# A nanobody against a bacterial plasmid stabilization protein

The target was a bacterial plasmid stabilization protein, or possibly one domain of it.

Target sequence: MKWTIHIVKQAGKTLWRIPQKDRGYILHALQEMERDPFGGDVEWLKDQPATFRRRVGNWRILFDAAAKNRVIIILDIKRRVSKTY

Starting nanobody: QVQLVESGGGLVQPGGSLRLSCAASGFTSSIDSMGWYRQAPGKQRELVARFISPSIKNYADSVKGRFTISGDNAKNTVYLQMNSLKPEDTAVYYCNAIEYVSVDDYTKVHYWGQGTQVTVSS

Predicted structure:
Amino acid sequence: MKWTIHIVKQAGKTLWRIPQKDRGYILHALQEMERDPFGGDVEWLKDQPATFRRRVGNWRILFDAAAKNRVIIILDIKRRVSKTY
Amino acid sequence: QVQLVESGGGLVQPGGSLRLSCAASGFTSSIDSMGWYRQAPGKQRELVARFISPSIKNYADSVKGRFTISGDNAKNTVYLQMNSLKPEDTAVYYCNAIEYVSVDDYTKVHYWGQGTQVTVSS
Repeated sequence: MKWTIHIVKQAGKTLWRIPQKDRGYILHALQEMERDPFGGDVEWLKDQPATFRRRVGNWRILFDAAAKNRVIIILDIKRRVSKTY
Repeated sequence: QVQLVESGGGLVQPGGSLRLSCAASGFTSSIDSMGWYRQAPGKQRELVARFISPSIKNYADSVKGRFTISGDNAKNTVYLQMNSLKPEDTAVYYCNAIEYVSVDDYTKVHYWGQGTQVTVSS
């Protein structure tokens, strides 16, 4: 029942540039995804390179699922841009 | 070569039901998801439903509660049970499969069937 998390090179670079506190929350979410990749705040995306988006605070993890081999492919990690002043 | 063969289309009255099937053959080692799209004349092709596993499925809002997607990963087969059919469901329905040919560089390929006509008419 365990999924393998594969982080593509560019997403890995982004992850290490994220402030340590927020990176900790993202790493925890990735660990949860090994057991249940769709249990969190996950949305199916339309017409985008990634199929899924998981919300982690102000961050979004963009990913695909290669379900036959039980691999979750982390394609990108993005910060939501706030327009509130 | 990879082939997807749809079946189960036809003419049905409003409120009726149809069950579409799609069988995939010629895949090398893995199919990661299968799904159904539809296209009415003059319209863009739209996702109807996608099946990754029995617990991981998605539906277009217009079909939720009426259509049920299911699959048998061991047989590379996906089904679409269409209930409470409406005239706006009239379209050519296409089976789609996604195969990851490499997860290391996230290379994936889409395959498409030839389509099966569904007509819902009084």

The site combined the target's aromatic residues Phe38, Trp44 and Phe52, a loop carrying Pro49 and Ala50, and a strand surface bearing His6, Asp64 and Ile73, next to the turn at Ala67 and Lys68. Numbering is sequential along each chain and follows no antibody scheme.

Binding was never measured, and every structure and outcome here came from computational prediction. Each variant was made from the running best and compared with it, beginning with the starting nanobody.

## CDR1 and CDR2

The first variant changed aspartate 32 to threonine in CDR1. The aspartate had rested against the target's Ala66 and hydrogen bonded to the backbone of Ala67 and Lys68. The change was predicted to destabilize the complex, and no reliable binding geometry emerged. A short, neutral side chain was probably a poor substitute for a carboxylate facing backbone amides.

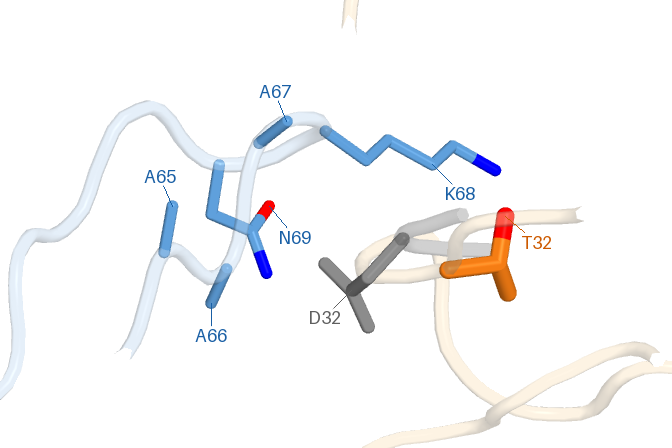
Aspartate 32 to threonine, overlaid on the earlier pose near target Ala66, Ala67 and Lys68, with the old side chain gray, the new one orange and target residues blue. Only one of the repeated predictions is pictured each time, with dashes for its possible hydrogen bonds; the text goes by what most predictions agree on, which may be fewer bonds.

In CDR2, isoleucine 52 to lysine was paired with lysine 57 to leucine. Ile52 had lain against the target's Trp44 and Phe52, while Lys57 had only grazed Trp44. Predicted affinity was lower, and the nanobody could not be placed with confidence. Burying a charge at position 52 may have been costly, though the changes were not separated.

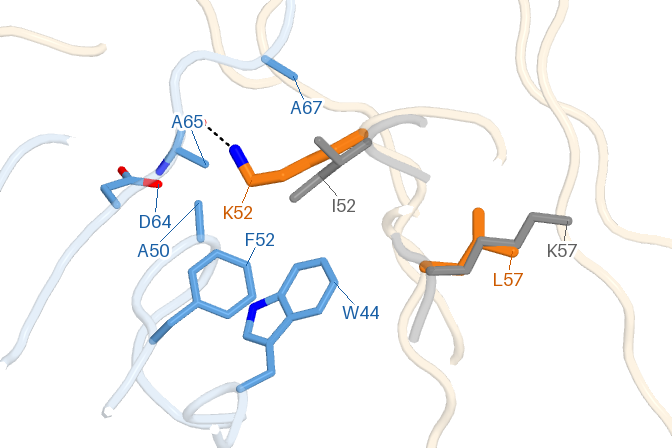
Isoleucine 52 to lysine and lysine 57 to leucine, with target Trp44 and Phe52.

## The aromatic patch and CDR3

Asparagine 58 to histidine, in CDR2, came with aspartate 104 to glycine, in CDR3. Asn58 had touched the target's Trp44, and the backbone of Asp104 had hydrogen bonded to its His6. The pair was computed to be favorable and became the running best. His58 stayed on Trp44, Gly104 made no lasting contact, and the binder's Lys108 gained a hydrogen bond to the backbone of target Pro49. Either a broader ring against Trp44 or a more flexible CDR3 could have helped.

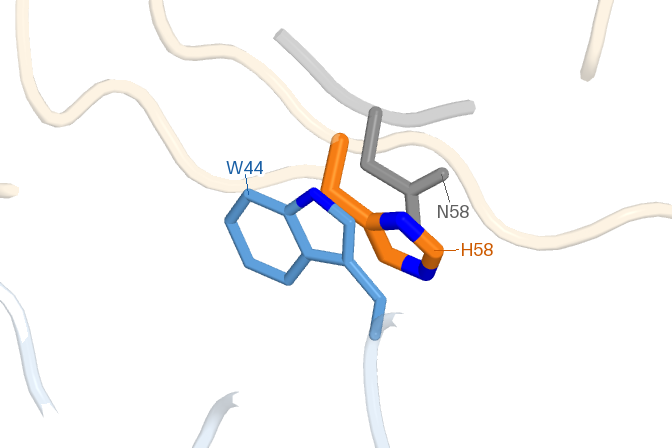
Asparagine 58 to histidine, with target Trp44.

The next variant combined histidine 58 to isoleucine, serine 102 to arginine and histidine 110 to asparagine. Only His58, against target Trp44, had made a persistent contact. Predicted affinity was higher, and all three changes were carried forward. Ile58 reached both Trp44 and Phe52, while Arg102 brushed the target's His6 and Asn110 its Pro49. The nanobody also repositioned: its Arg50 and Ile52 left Trp44, Leu47 arrived there, Arg50 met target Ala50, and Ile98 met Pro49. A branched hydrocarbon plausibly suited the aromatic patch, although the gain belonged to the combination.

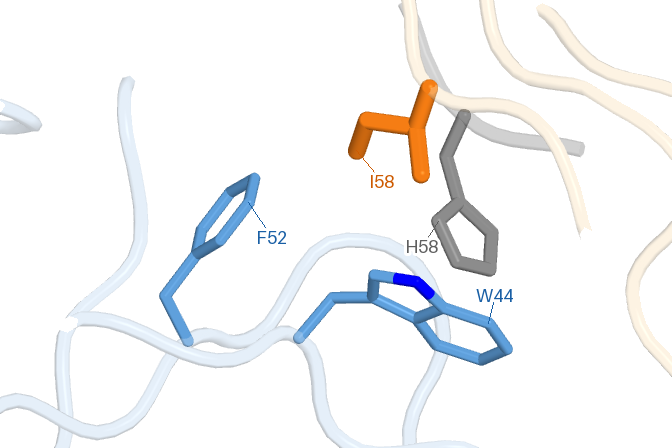
Histidine 58 to isoleucine, with target Trp44 and Phe52.

Isoleucine 58 to valine was then tried with tyrosine 100 to lysine. Ile58 had covered target Trp44 and Phe52. Tyr100, in CDR3, had hydrogen bonded to target Asp64 and lain across it, Ala66 and Ile73. These changes were predicted to destabilize the complex severely, leaving no dependable pose. Lysine could in principle pair with Asp64, but it lacked tyrosine's flat surface, and valine offered less reach. Either loss might have been responsible.

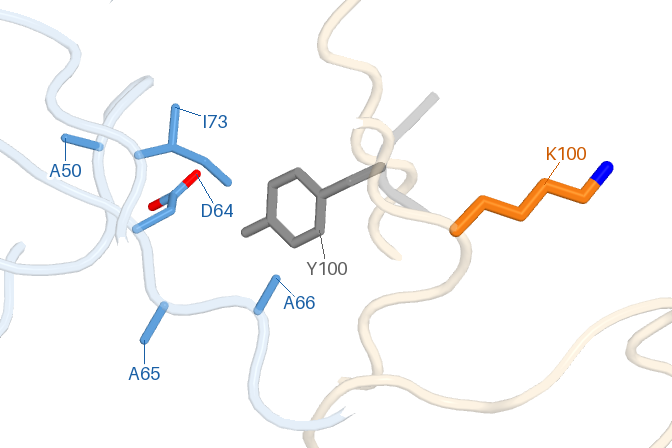
Tyrosine 100 to lysine, with target Asp64, Ala66 and Ile73.

## The loop at Pro49

Isoleucine 98 to valine removed a methyl group from a CDR3 side chain that had touched target Pro49. This was predicted to stabilize the complex, and the variant became the running best. Val98 lay against target Ala50 instead. The binder's Ile52 and Ile58 both gained contact with Phe38, and its Ala60 with Trp44. The smaller side chain may have let the whole nanobody settle closer to the aromatic patch.

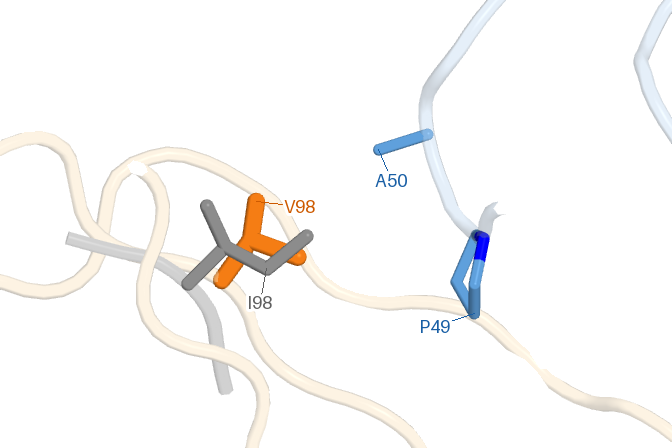
Isoleucine 98 to valine, with target Pro49 and Ala50.

Nearby, asparagine 96 to tryptophan enlarged a residue that had only skimmed target Pro49. The change was computed to be unfavorable. Trp96 covered Pro49 and Ala50, and the binder's Arg50 replaced Lys108 as the salt bridge partner of target Asp64. However, Ile58 lost target Phe38 and Tyr106 lost Val71. The bulky ring seemed to gain local contact at the expense of fit elsewhere.

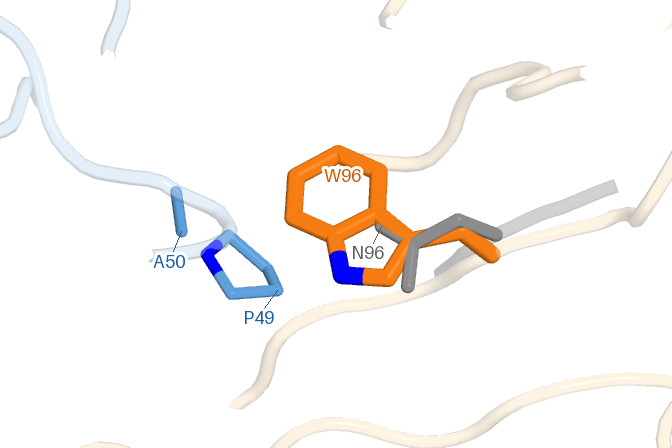
Asparagine 96 to tryptophan, with target Pro49 and Ala50.

## CDR2 and its neighboring loops

Isoleucine 58 to asparagine and arginine 102 to serine restored two starting residues. Ile58 had spanned the target's Phe38, Trp44 and Phe52, whereas Arg102 had been at the fringe of His6. Predicted affinity was lower. Asn58 held only Trp44, and Ser102 had no regular partner. The nanobody moved, returning its Arg50 and Ile52 to Trp44 while Tyr37 and Leu47 lost their contacts. This suggested that Ile58 helped set the orientation, though a role for Arg102 remained possible.

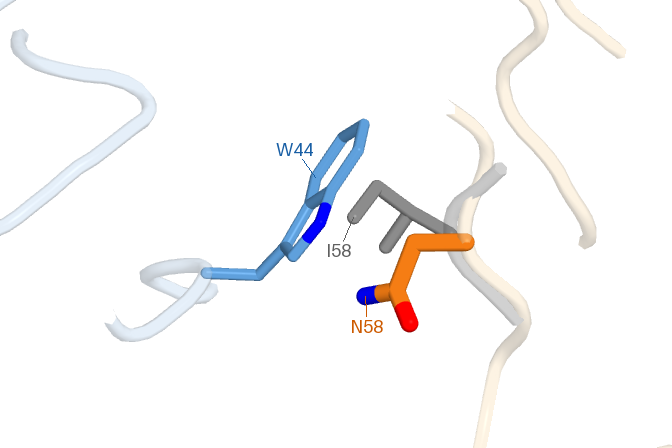
Isoleucine 58 to asparagine beside target Trp44, with the old binder overlaid on the new pose.

Another variant joined aspartate 32 to tyrosine, arginine 50 to isoleucine and serine 53 to aspartate. Asp32 had bonded to the backbone of the target's turn, Arg50 had touched target Ala50, and Ser53 had grazed Ala67. The set was computed to be highly unfavorable and gave no trustworthy pose. Losing the Asp32 hydrogen bonds was one plausible cause.

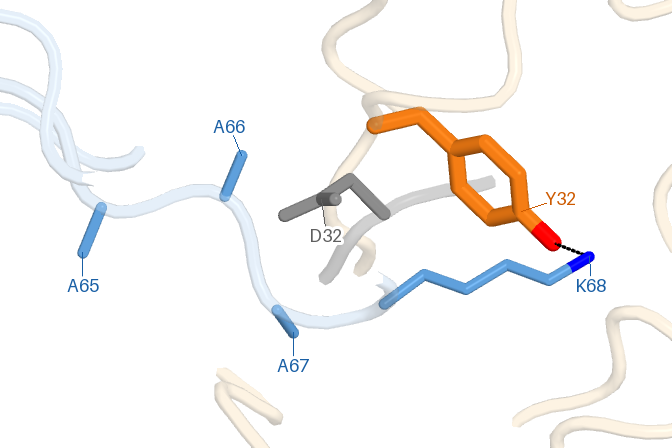
Aspartate 32 to tyrosine, with target Ala66, Ala67 and Lys68.

Arginine 50 to lysine accompanied arginine 102 to phenylalanine. The old side chains had, respectively, rested on target Ala50 and brushed His6. Predicted affinity was much lower. Lys50 merely skimmed target Thr51, and Phe102 remained marginal at His6. The binder's Asp32 lost its bond to Ala67, Tyr37 lost Pro49 and Ile52 lost Phe38. Arginine's broad end group may have supported the fit at position 50 in a way that charge alone could not, but neither change was isolated.

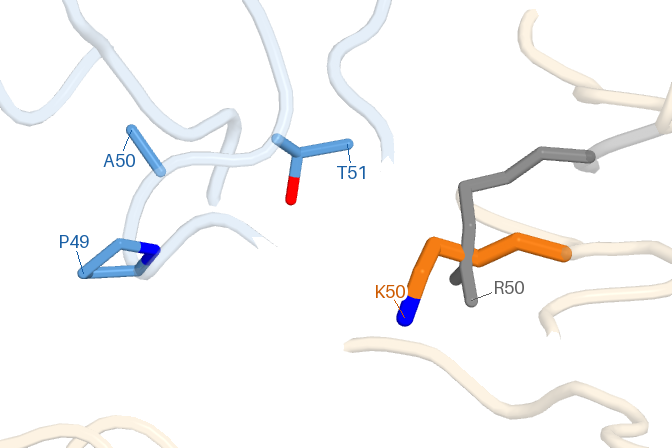
Arginine 50 to lysine, with target Pro49, Ala50 and Thr51.

## The His6 strand and the Ala67 turn

Aspartate 105 to asparagine neutralized a CDR3 residue that had touched target Val8 and hydrogen bonded to His6 and the backbone of Lys9. Predicted affinity was essentially unchanged, and the running best stood. Asn105 kept none of those contacts consistently. They may have been exposed enough for water to replace them at little cost.

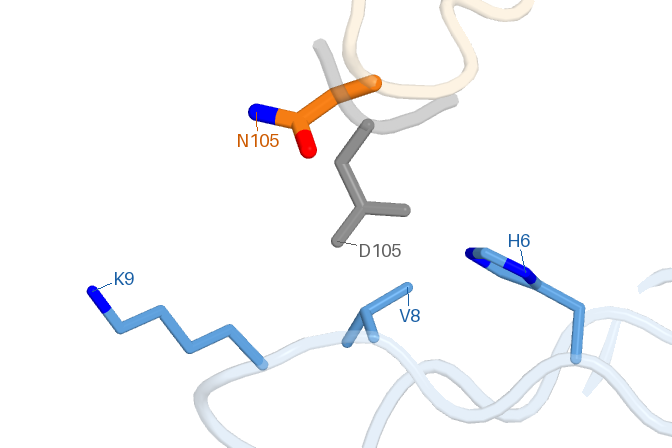
Aspartate 105 to asparagine, with target His6, Val8 and Lys9.

The same substitution was made in CDR1 as aspartate 32 to asparagine, where the carboxylate had met the backbone of target Ala67 and Lys68. Here it was predicted to destabilize the complex greatly. Asn32 made no sustained contact. The binder's Ser30 and Ile31 found target Asn69, but Ile58 lost Phe38 and Ala60 lost Trp44. Since asparagine nearly matches aspartate in shape, the turn probably needed the charge, or both accepting oxygens.

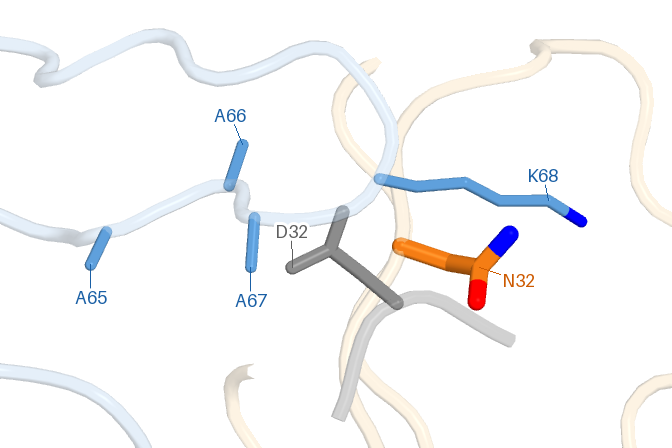
Aspartate 32 to asparagine, with target Ala66, Ala67 and Lys68.

Aspartate 32 to valine was combined with arginine 102 to glutamine and tyrosine 106 to leucine. Asp32 had held the target's turn, Arg102 had grazed its His6, and Tyr106 had lain over His6, Val71 and Ile73. Predicted affinity fell steeply. Val32 only brushed Ala66 and Ala67, Gln102 had no stable partner, and Leu106 missed Val71. A new backbone hydrogen bond between the binder's Ile52 and target Ala67 evidently did not compensate.

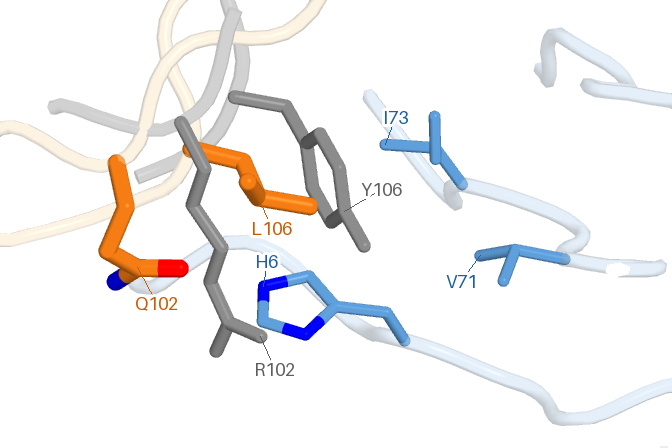
Tyrosine 106 to leucine and arginine 102 to glutamine, with target His6, Val71 and Ile73.

Aspartate 32 to valine was next made alone, again removing the group that had bonded to the target backbone. It was computed to be strongly unfavorable, so this change sufficed for a large loss. Val32 touched target Ala66, but its side chain could form no hydrogen bonds. The binder's Ile56, Ile58 and Ala60 lost Trp3, Phe38 and Trp44, respectively, suggesting that Asp32 also held distant parts of the interface in register.

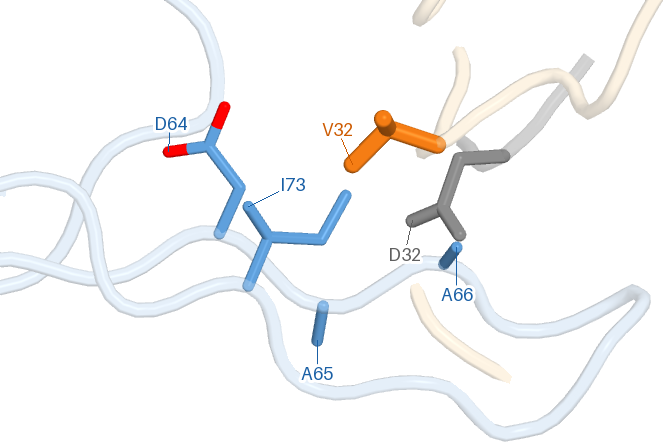
Aspartate 32 to valine near target Asp64, Ala66 and Ile73, with the old binder overlaid on the new pose.

Aspartate 32 to isoleucine was paired with asparagine 96 to isoleucine, replacing polar residues that had engaged the target's turn and skimmed its Pro49, respectively. The pair was predicted to destabilize the complex sharply, and the binding geometry was left uncertain. This fitted a need for the carboxylate, but revealed little about position 96.

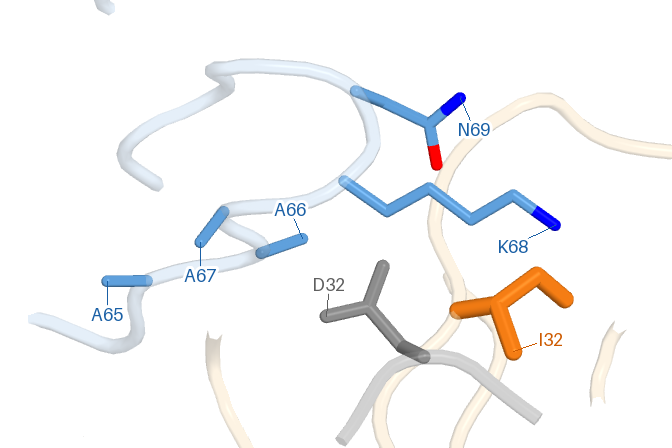
Aspartate 32 to isoleucine, with target Ala66, Ala67 and Lys68.

## The rim at Lys68 and the strand surface

Serine 30 to tryptophan placed a large ring where CDR1 had lightly touched target Lys68. Predicted affinity was lower. Trp30 lay against Lys68, while the binder's Ala60 lost target Trp44. Contact with a flexible lysine was perhaps worth too little to offset a disturbed fit.

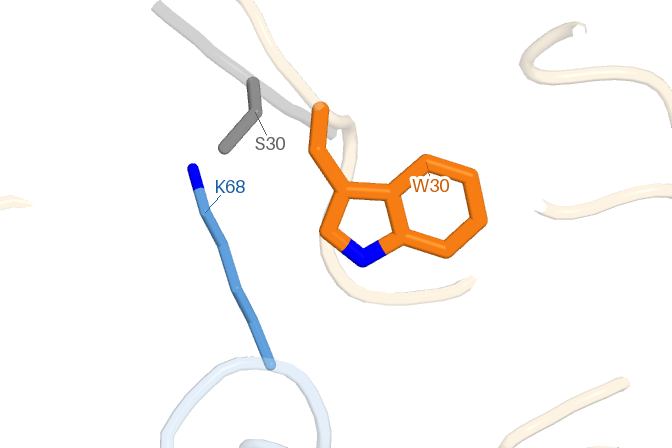
Serine 30 to tryptophan, with target Lys68.

Serine 30 to glycine came with tyrosine 106 to tryptophan. Ser30 had grazed target Lys68, and Tyr106 had covered His6, Val71 and Ile73. The pair was computed to be about neutral and was not kept. Gly30 stayed marginal, while Trp106 preserved the tyrosine's contacts and added target Asn69. The surface apparently had room for a larger ring, with no net benefit in this pairing.

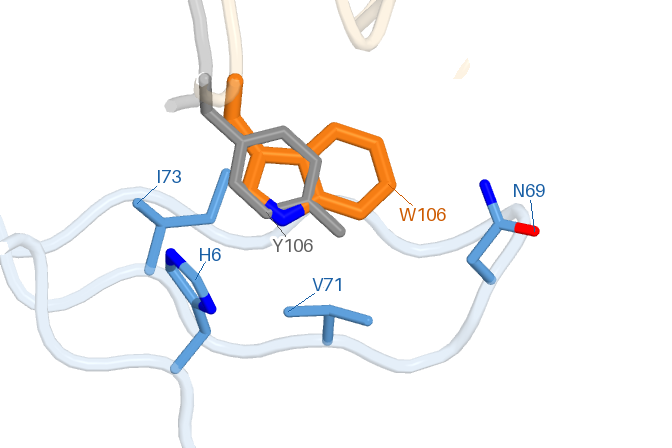
Tyrosine 106 to tryptophan, with target His6, Asn69, Val71 and Ile73.

Isoleucine 58 to leucine and tyrosine 106 to isoleucine altered the residues covering the target's aromatic patch and strand surface, respectively. Together they were predicted to destabilize the complex. Leu58 retained Phe52 but lost Phe38 and Trp44, and Ile106 no longer reached Val71. Both new side chains were hydrophobic, so shape was the likely shortcoming at one or both positions.

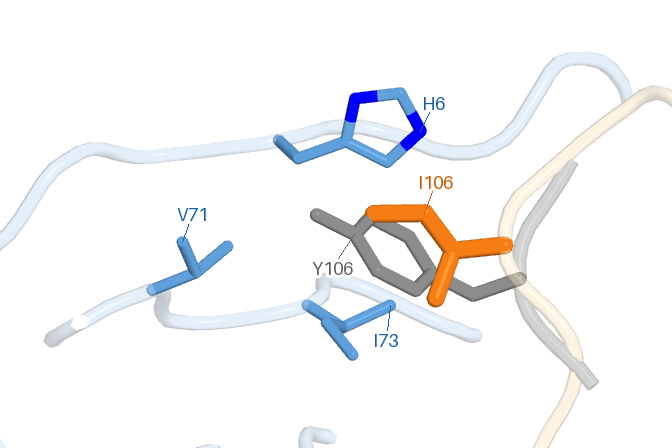
Tyrosine 106 to isoleucine, with target His6, Val71 and Ile73.

Asparagine 96 to glycine was tried with aspartate 105 to serine. Asn96 had skimmed target Pro49, and Asp105 had engaged His6, Val8 and Lys9. Predicted affinity was far lower. Gly96 had no lasting partner, Ser105 only brushed His6 and Val8, and the binder's Ile52, Ile58 and Ala60 all lost aromatic contacts. Because Asn105 had shed its contacts without penalty, glycine may have loosened the base of CDR3, though neither change was tested alone.

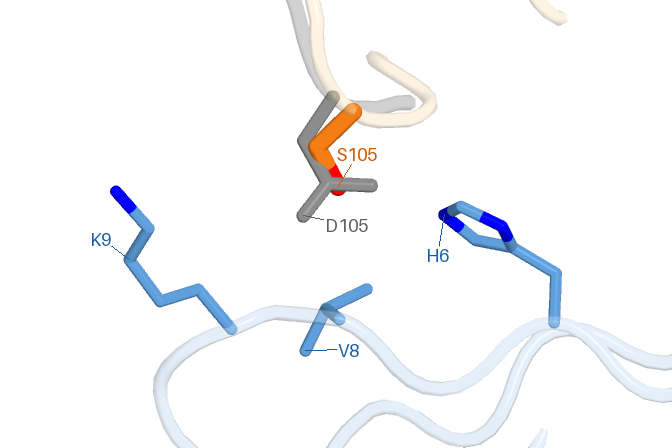
Aspartate 105 to serine, with target His6, Val8 and Lys9.

## The interface as a whole

The best design overall was the variant that introduced Val98. It also carried Ile58, Arg102, Gly104 and Asn110. Its interface was modeled with confidence, and its predicted affinity was much higher than that of the starting nanobody.

Final sequence: QVQLVESGGGLVQPGGSLRLSCAASGFTSSIDSMGWYRQAPGKQRELVARFISPSIKIYADSVKGRFTISGDNAKNTVYLQMNSLKPEDTAVYYCNAVEYVRVGDYTKVNYWGQGTQVTVSS

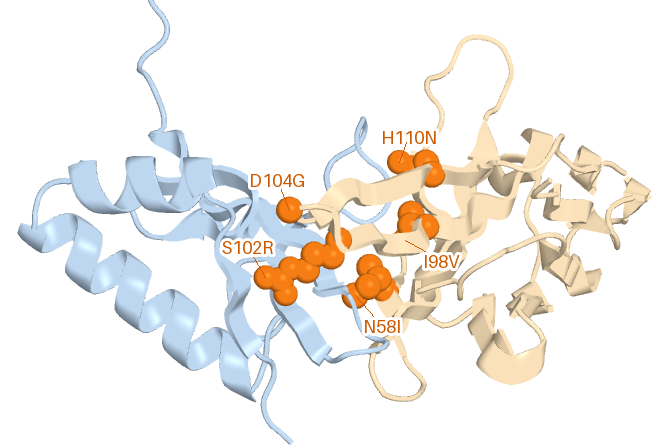
The final complex, with the target pale blue, the binder pale orange and side chains that differ from the start shown as orange spheres.

The predictions most clearly favored aspartate at binder position 32, facing the backbone of target Ala67 and Lys68. Every variant that replaced it fared worse. Over the target's Phe38, Trp44 and Phe52, they favored branched hydrocarbons, with isoleucine at binder positions 52 and 58, and against target Ala50 they preferred the compact Val98.

On the strand surface, the favored design used the binder's Tyr100 and Lys108 to meet target Asp64, and an aromatic residue at position 106 to cover His6, Val71 and Ile73. Tyr100, Tyr106 and Arg50 appeared worth keeping, although they were only changed in combinations. The charge on the binder's Asp105 seemed dispensable.

The predictions argued against neutralizing Asp32, placing tryptophan at binder positions 30 or 96 and, less certainly, putting lysine at 52 or 100. For this target they favored side chains that let the turn, the aromatic patch and the strand surface be engaged at once.